# Side-chain changes at an antibody interface with a putative pterin-4-alpha-carbinolamine dehydratase

The target is a putative pterin-4-alpha-carbinolamine dehydratase from Candidatus Pacearchaeota, possibly a single domain of that protein. The site spans a helix near the N terminus, neighboring strands and adjoining loops.

Target sequence: MLSLKEISDEMESLDNWSLESGTAISKVFEFSNFKEAIEFVNKVAEVAEAHSHHPDIVITFNRVRLALTTHDEHGLTKKDFEVAREIDRIK

Starting antibody Fv, heavy and light variable domains: VH: EVQLVQSGAEVKKPGSSVKVSCKASGGSFTSYVASWVRQAPGQGLEWMGVIKIRLGKANYAQKFQGRVTITADESTSTAYMELSSLRSEDTAVYYCARRIILEDPDTLKLYWGQGTLVTVSS VL: NFMLTQPHSVSESPGKTVTISCTRSSGSIGFYNVQWYQQRPGSAPTTVIYDNTNRASGVPDRFSGSIDSSSNSASLTISGLKTEDEADYYCQSSGTSDNDRVFGGGTKLTVL

Predicted structure:
């Protein structure tokens, strides 16, 4: 589990992710329509499977909220940030 | 203990600029973000912008795009807000609000400065 | 581009519980962090709740924050009201863009 300082350093490598309660990071992605949102989610699934580390995914029409945490650690680890960085590379 | 101290009150003429400072001092800490918020007399709070201090990257409310510049000096733990082309409706108390990470214990603190009154009048 | 709507004022007796609502006009309230600030007359604001539910350091546990997706609102709940709780309370949230941060209009809490 990362310290708050380590989390702050890791957050600087991310594009517009929010820190939630010091224990999770989240980001909202917006698309033109539902179909594009689903296509993005499928790409996120590929990243998650490759790292054996899966975000919470909430889809509301053309918006997707992703949240990452390491449940076993009850907080954030480097793996959360590794997955988030790969997700930011999806386009 | 960490404290935020803002620069003193200013009286400005329309068309001029003002730069307000917000220094964090005391203890061992890491500054994460600094936000600027203003409050006109008798009114609510209005968000102006934010800076990610270590990146030096600022984001501004659309209303202030082109008039506001937010900067930071990490070495002095000071954030700055400059507002140009001042008008009478810019008369307000200007606050800095900062998220600060203490290193011992590892704790997030949320501080507000005391406010800086900027009066714009001819 | 969204608004946060708060009641203009609320009042309640000492020892009782009050809830201040903050309703988001567009986008899901649960997608974005909500903050709550307290401002006593003549003073700078202070942070009460950050990131939906977390109490800022030094804030008593009788202050709590919550999110209700069905009404698309956040709430600040203050139990065991004390006269020192009399203040203006503001909610704040963001949109998808880093440029979209908005305060609610504020709620004056009176403790009778």

All structures and binding effects described here are computed predictions, not experimental measurements. Numbering is sequential along each chain and follows no antibody convention. Binder residues are marked heavy or light. Each variant is compared with the reference, the best design up to that point.

In the starting model, the heavy chain covers the helix, with CDR-H2 near target D9 and E12 and CDR-H3 near target S3, L4 and K5. The light chain lies against the strands.

## The helix face and adjoining loop

Our calculations indicate that variant 1, heavy Y32T with heavy R54K, strongly disfavors complex formation. In the reference, heavy Y32 grazes target S8 and M11, while heavy R54 forms salt bridges with target D9 and E12 despite the nearby positive charge of target K5. The variant cannot be placed reliably, so its contacts are unknown. Lysine keeps the charge but lacks arginine's broad hydrogen-bonding group, and threonine lacks tyrosine's reach. Either loss could matter.

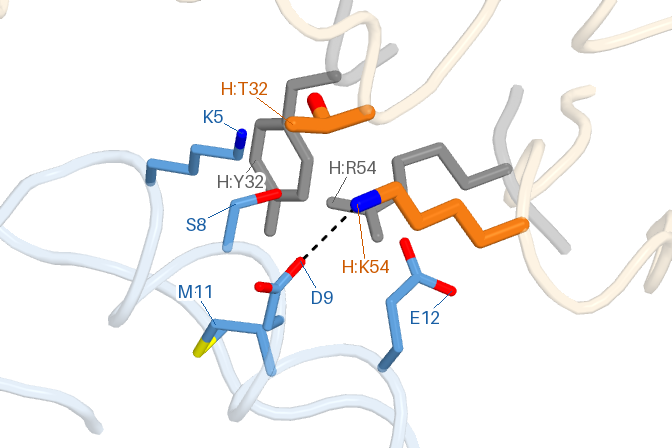
Heavy R54K and Y32T beside target K5, S8, D9, M11 and E12, with old side chains gray, new ones orange and target residues blue. Here and below, any dashes link polar atoms that lie close in one sampled model; some don't hold up in repeat predictions, and the text doesn't count them.

Engineered into the reference, heavy R54K and light N33R (variant 2) are predicted to loosen binding. Light N33 originally hydrogen bonds to the backbone of target L19, which a much longer arginine may be unable to do. The modelled complex is again uncertain, and the effects of the two changes cannot be separated.

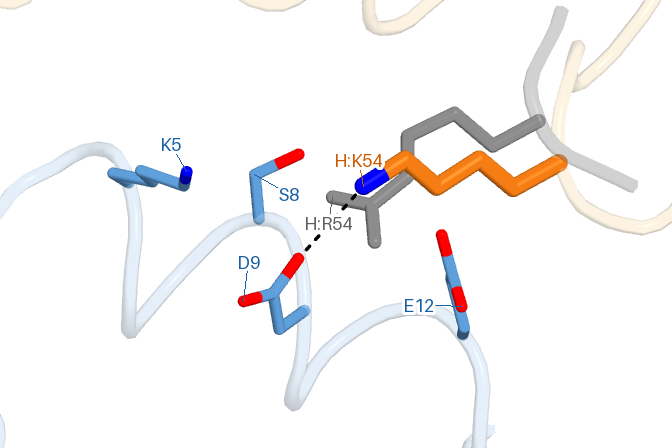
Heavy R54K beside target K5, S8, D9 and E12.

Variant 3, heavy L55S with heavy L102Y, is expected to improve binding. Heavy L55 rests against target E12, whereas serine hydrogen bonds to it, a plausibly better match for a carboxylate. Heavy position 102 makes no lasting target contact with either side chain, and heavy Y32 now settles against target S8. The contacts point toward the serine, although an indirect effect of heavy Y102 remains possible. Both changes enter the reference.

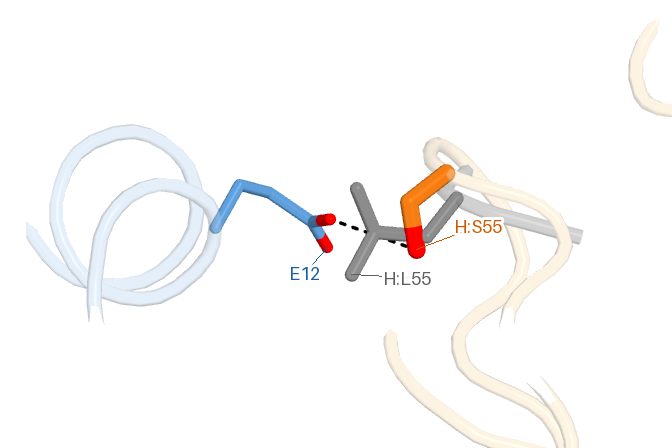
Heavy L55S beside target E12.

Provided heavy P105E and light D98S are both present (variant 4), the binder's hold is predicted to tighten. Heavy position 105 has no persistent contact before or after, and light position 98 lies against target N16 in both models. Elsewhere, heavy R54 gains a hydrogen bond to target S8. Contacts at the changed positions do not explain the gain. Both changes are carried forward.

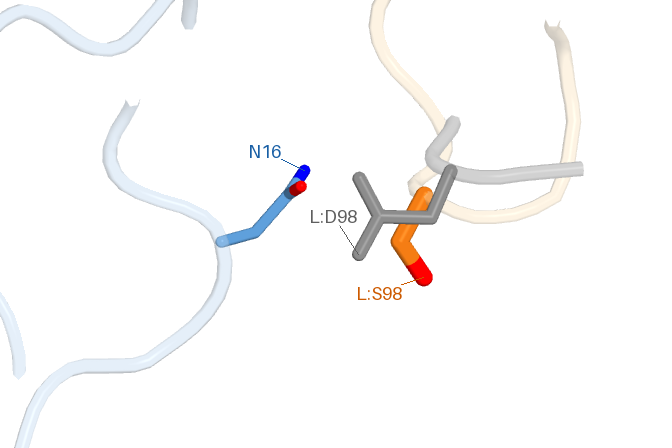
Light D98S beside target N16.

## CDR-H2 and the helix carboxylates

Calculations indicate that heavy R54N with light S98T (variant 5) strongly disfavors the complex. In the current reference, heavy R54 hydrogen bonds to target S8 and forms a salt bridge with target D9. The shorter, neutral asparagine only rests against target E12, and heavy K52 loses its hydrogen bond to the backbone of target M11. Light T98 keeps the contact with target N16, so the heavy-chain losses are the likelier cause.

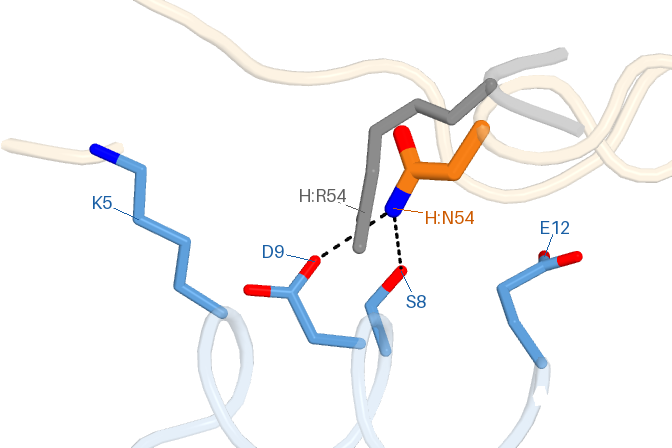
Heavy R54N beside target K5, S8, D9 and E12.

Introduced into the reference, heavy R54G and light Y32F (variant 6) greatly loosen modelled binding. Glycine offers a backbone hydrogen bond to target E12 but has no side chain to reach target S8 or D9. Light F32 lies on target V28 as the tyrosine does. Heavy K52 loses contact with target E12, and light F31 with target R63. A hydrogen bond gained between light N33 and the backbone of target L19 apparently does not compensate.

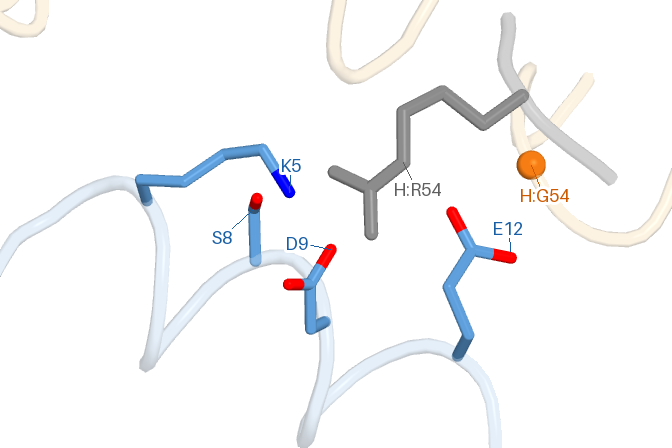
Heavy R54G beside target K5, S8, D9 and E12.

Heavy R54S with light S97D (variant 7) is expected to weaken binding substantially. Heavy S54 hydrogen bonds to target E12, giving up the arginine's contacts with target S8 and D9, while light position 97 still only brushes target N16. Heavy Y32 and K52 lose contacts with target M11, and heavy S55 loses its backbone hydrogen bond to target E12. Although each comes with a second change, these neutral replacements together suggest that heavy R54 also helps seat its neighbors on the helix.

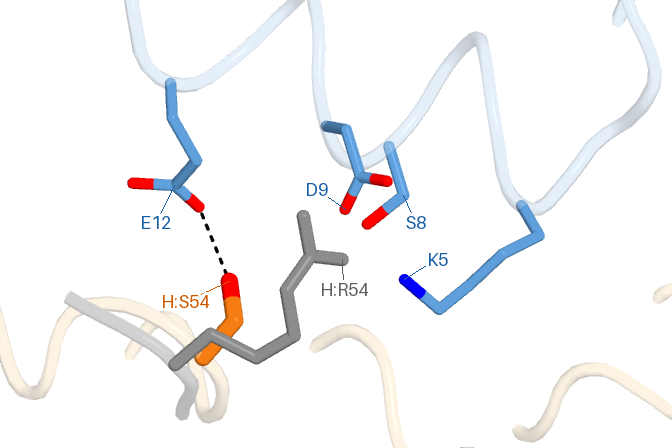
Heavy R54S beside target K5, S8, D9 and E12.

## The strand and the neighboring helix

With light N33L present (variant 8), the hold on the target is predicted to tighten. In the reference, light N33 makes only glancing contact with target S18, L19 and E20. Leucine sits against target E20, probably using the nonpolar part of the glutamate. Because the change is made alone, the gain can be assigned to it, and it joins the reference.

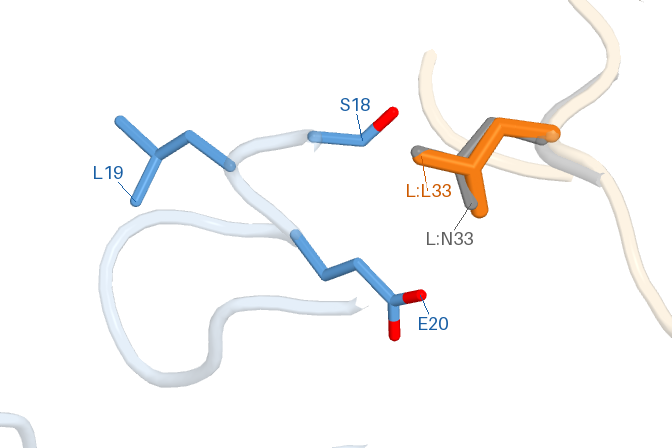
Light N33L beside target S18, L19 and E20.

Our calculations indicate that heavy Y32N with light S28G (variant 9) strongly disfavors association. Heavy Y32 covers target S8 and M11, whereas asparagine only hydrogen bonds to that serine. Light G28 gives up a marginal contact with target T60. Heavy R54 loses a hydrogen bond to target S8 and meets target E12, which heavy K52 leaves, while light T96 gains contact with target E30. The lost aromatic surface may explain the result, though glycine could also make CDR-L1 more flexible.

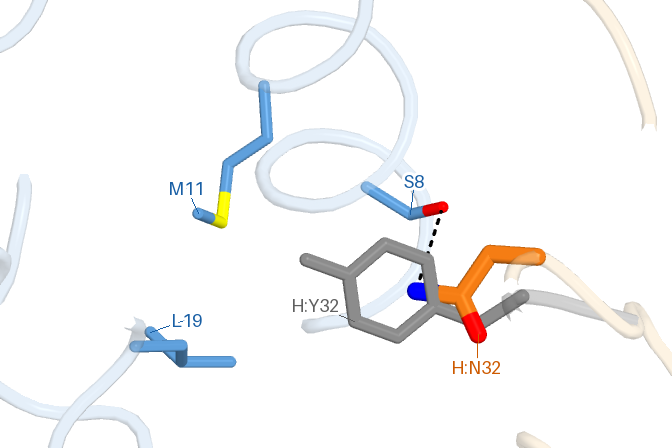
Heavy Y32N beside target S8, M11 and L19.

Built into the reference, heavy S55K and heavy R99L (variant 10) are predicted to loosen binding. Heavy S55 hydrogen bonds to target E12 through both backbone and side chain. Lysine lies against that glutamate without forming a salt bridge, so an opposite charge does not guarantee pairing. Heavy L99 loses a faint contact with target L19, and heavy K52 releases the backbone of target M11 and L14. These losses seem to outweigh a new hydrogen bond from light D51 to target S21.

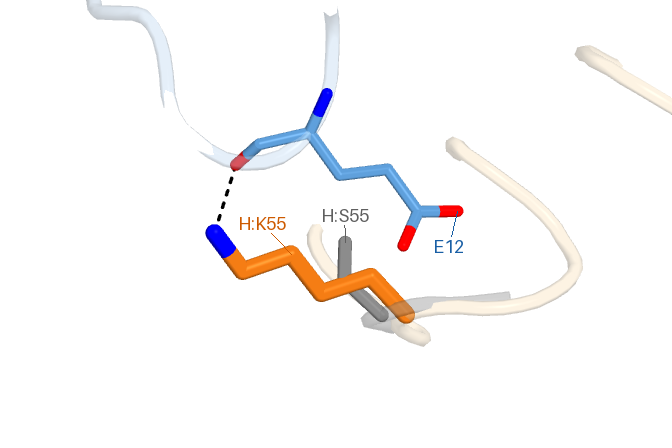
Heavy S55K beside target E12.

## The helix ends and the sheet

Heavy D106S with light D51N (variant 11) is expected to weaken binding severely. In the reference, heavy D106 sits against target S3 and L4 and hydrogen bonds to the latter's backbone, while light D51 bonds to the backbone of target S21. Aspartate suits the start of a helix, where backbone amides are exposed. The variant yields no dependable arrangement, so either lost carboxylate could be responsible.

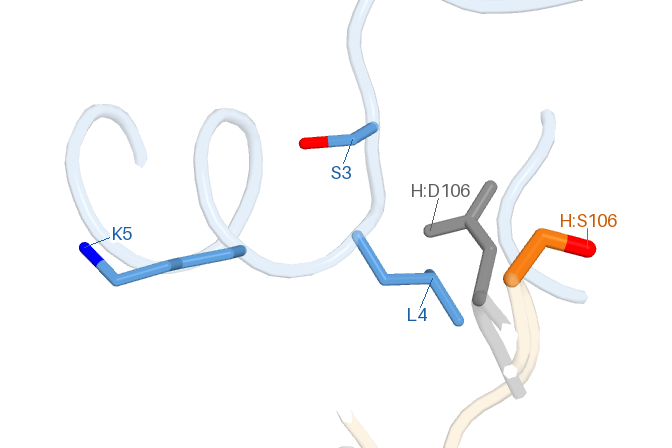
Heavy D106S, laid onto the earlier design's pose, beside target S3, L4 and K5.

When heavy K52F and light N54T are present (variant 12), the predicted hold loosens. Heavy K52 donates hydrogen bonds to the backbone of target M11 and L14 at the helix's far end. Phenylalanine keeps the contact with target E12 but cannot donate such bonds. Light T54 preserves the hydrogen bond to target S21, making the lost lysine the more plausible cause. Heavy S55 also loses its backbone bond to target E12 and light S98 leaves target N16, while light D51 gains contact with target E20.

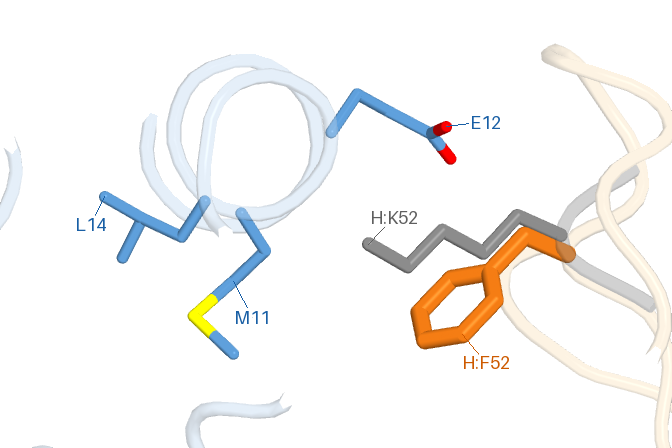
Heavy K52F beside target M11, E12 and L14.

Calculations indicate that heavy T107Y with light G27Q (variant 13) strongly disfavors complex formation. Heavy position 107 only skims target L4 with either side chain, and light Q27 makes fuller contact with target R63 than glycine does. These contacts leave the large loss unexplained, although larger residues might disturb the shape of either loop.

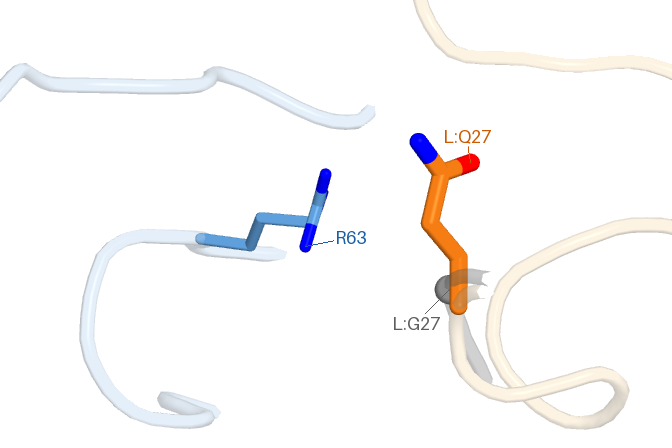
Light G27Q beside target R63.

## CDR-H1, CDR-H2 and CDR-H3 along the helix

Engineered into the reference, heavy Y32L and heavy R54K (variant 14) loosen computed binding. Leucine retains contact with target S8 but not M11. Lysine keeps the salt bridge to target D9 and touches target E12, yet lacks the arginine's hydrogen bonds to the side chain and backbone of target S8. Preserving nonpolar bulk and charge thus appears insufficient for this pair of positions.

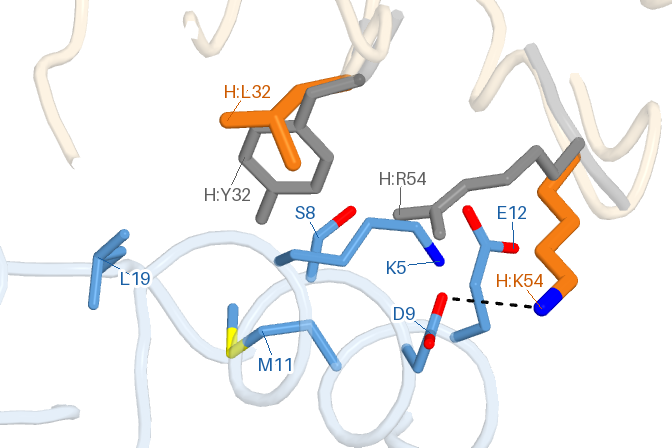
Heavy R54K and Y32L beside target K5, S8, D9, M11, E12 and L19.

Heavy I101Q with heavy D106F (variant 15) is expected to weaken binding greatly. In the reference, heavy I101 meets target L4 through nonpolar contact, and heavy D106 bonds to its backbone. The variant makes the first partner polar and the second bulky and unable to accept that bond. No trustworthy model of the complex emerges, so this mismatch remains an inference.

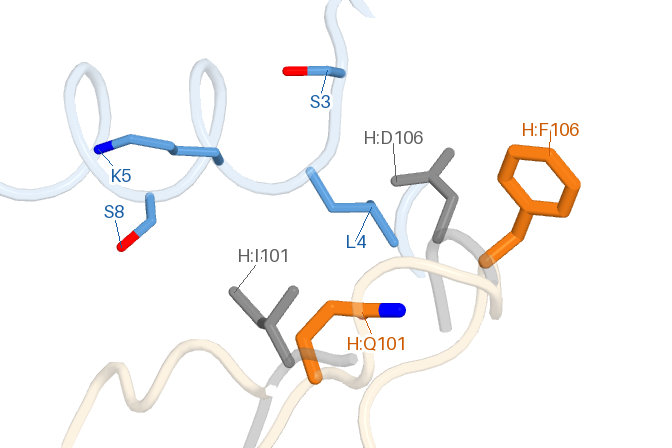
Heavy D106F and I101Q beside target S3, L4, K5 and S8.

## The interface as a whole

The best design is variant 8, carrying heavy L55S, L102Y and P105E with light N33L and D98S. It is predicted to bind far better than the starting design, and its interface is modelled with confidence.

Final sequence: VH: EVQLVQSGAEVKKPGSSVKVSCKASGGSFTSYVASWVRQAPGQGLEWMGVIKIRSGKANYAQKFQGRVTITADESTSTAYMELSSLRSEDTAVYYCARRIIYEDEDTLKLYWGQGTLVTVSS VL: NFMLTQPHSVSESPGKTVTISCTRSSGSIGFYLVQWYQQRPGSAPTTVIYDNTNRASGVPDRFSGSIDSSSNSASLTISGLKTEDEADYYCQSSGTSSNDRVFGGGTKLTVL

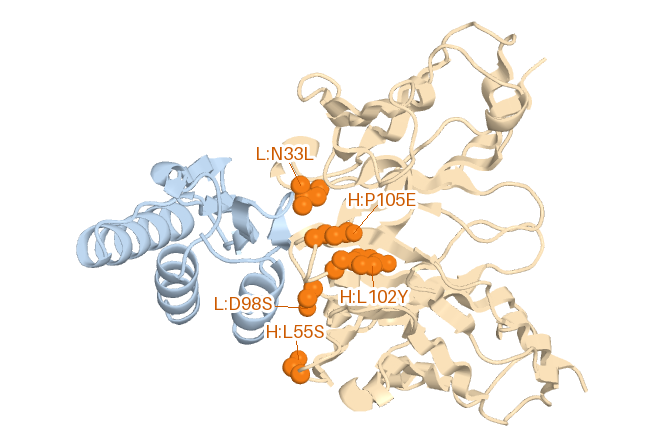
The whole final complex, with the target pale blue, the binder pale orange and side chains that differ from the start as orange spheres.

Along the helix, the predictions favor arginine at heavy 54 for target S8 and D9, lysine at heavy 52 for the backbone of target M11 and L14, and a small hydrogen-bonding residue at heavy 55 for target E12. They also favor tyrosine at heavy 32 across target S8 and M11, with nonpolar heavy I101 and acidic heavy D106 around target L4.

On the strands, the preferred model places leucine at light 33 against target E20 and keeps light D51 and N54 as polar partners for target S21. Light F31 spreads over target V28, V58, T60, R63 and R65, although no variant tests it. In the adjoining loop, light S98 meets target N16.

The predictions argue against short neutral residues at heavy 54, small polar residues at heavy 32, and phenylalanine where a side chain bonds to the target backbone. Enlarging heavy 107 and light 27 together is also disfavored. Only light N33L is tested alone, so the other preferences are inferred from paired changes and their modelled contacts.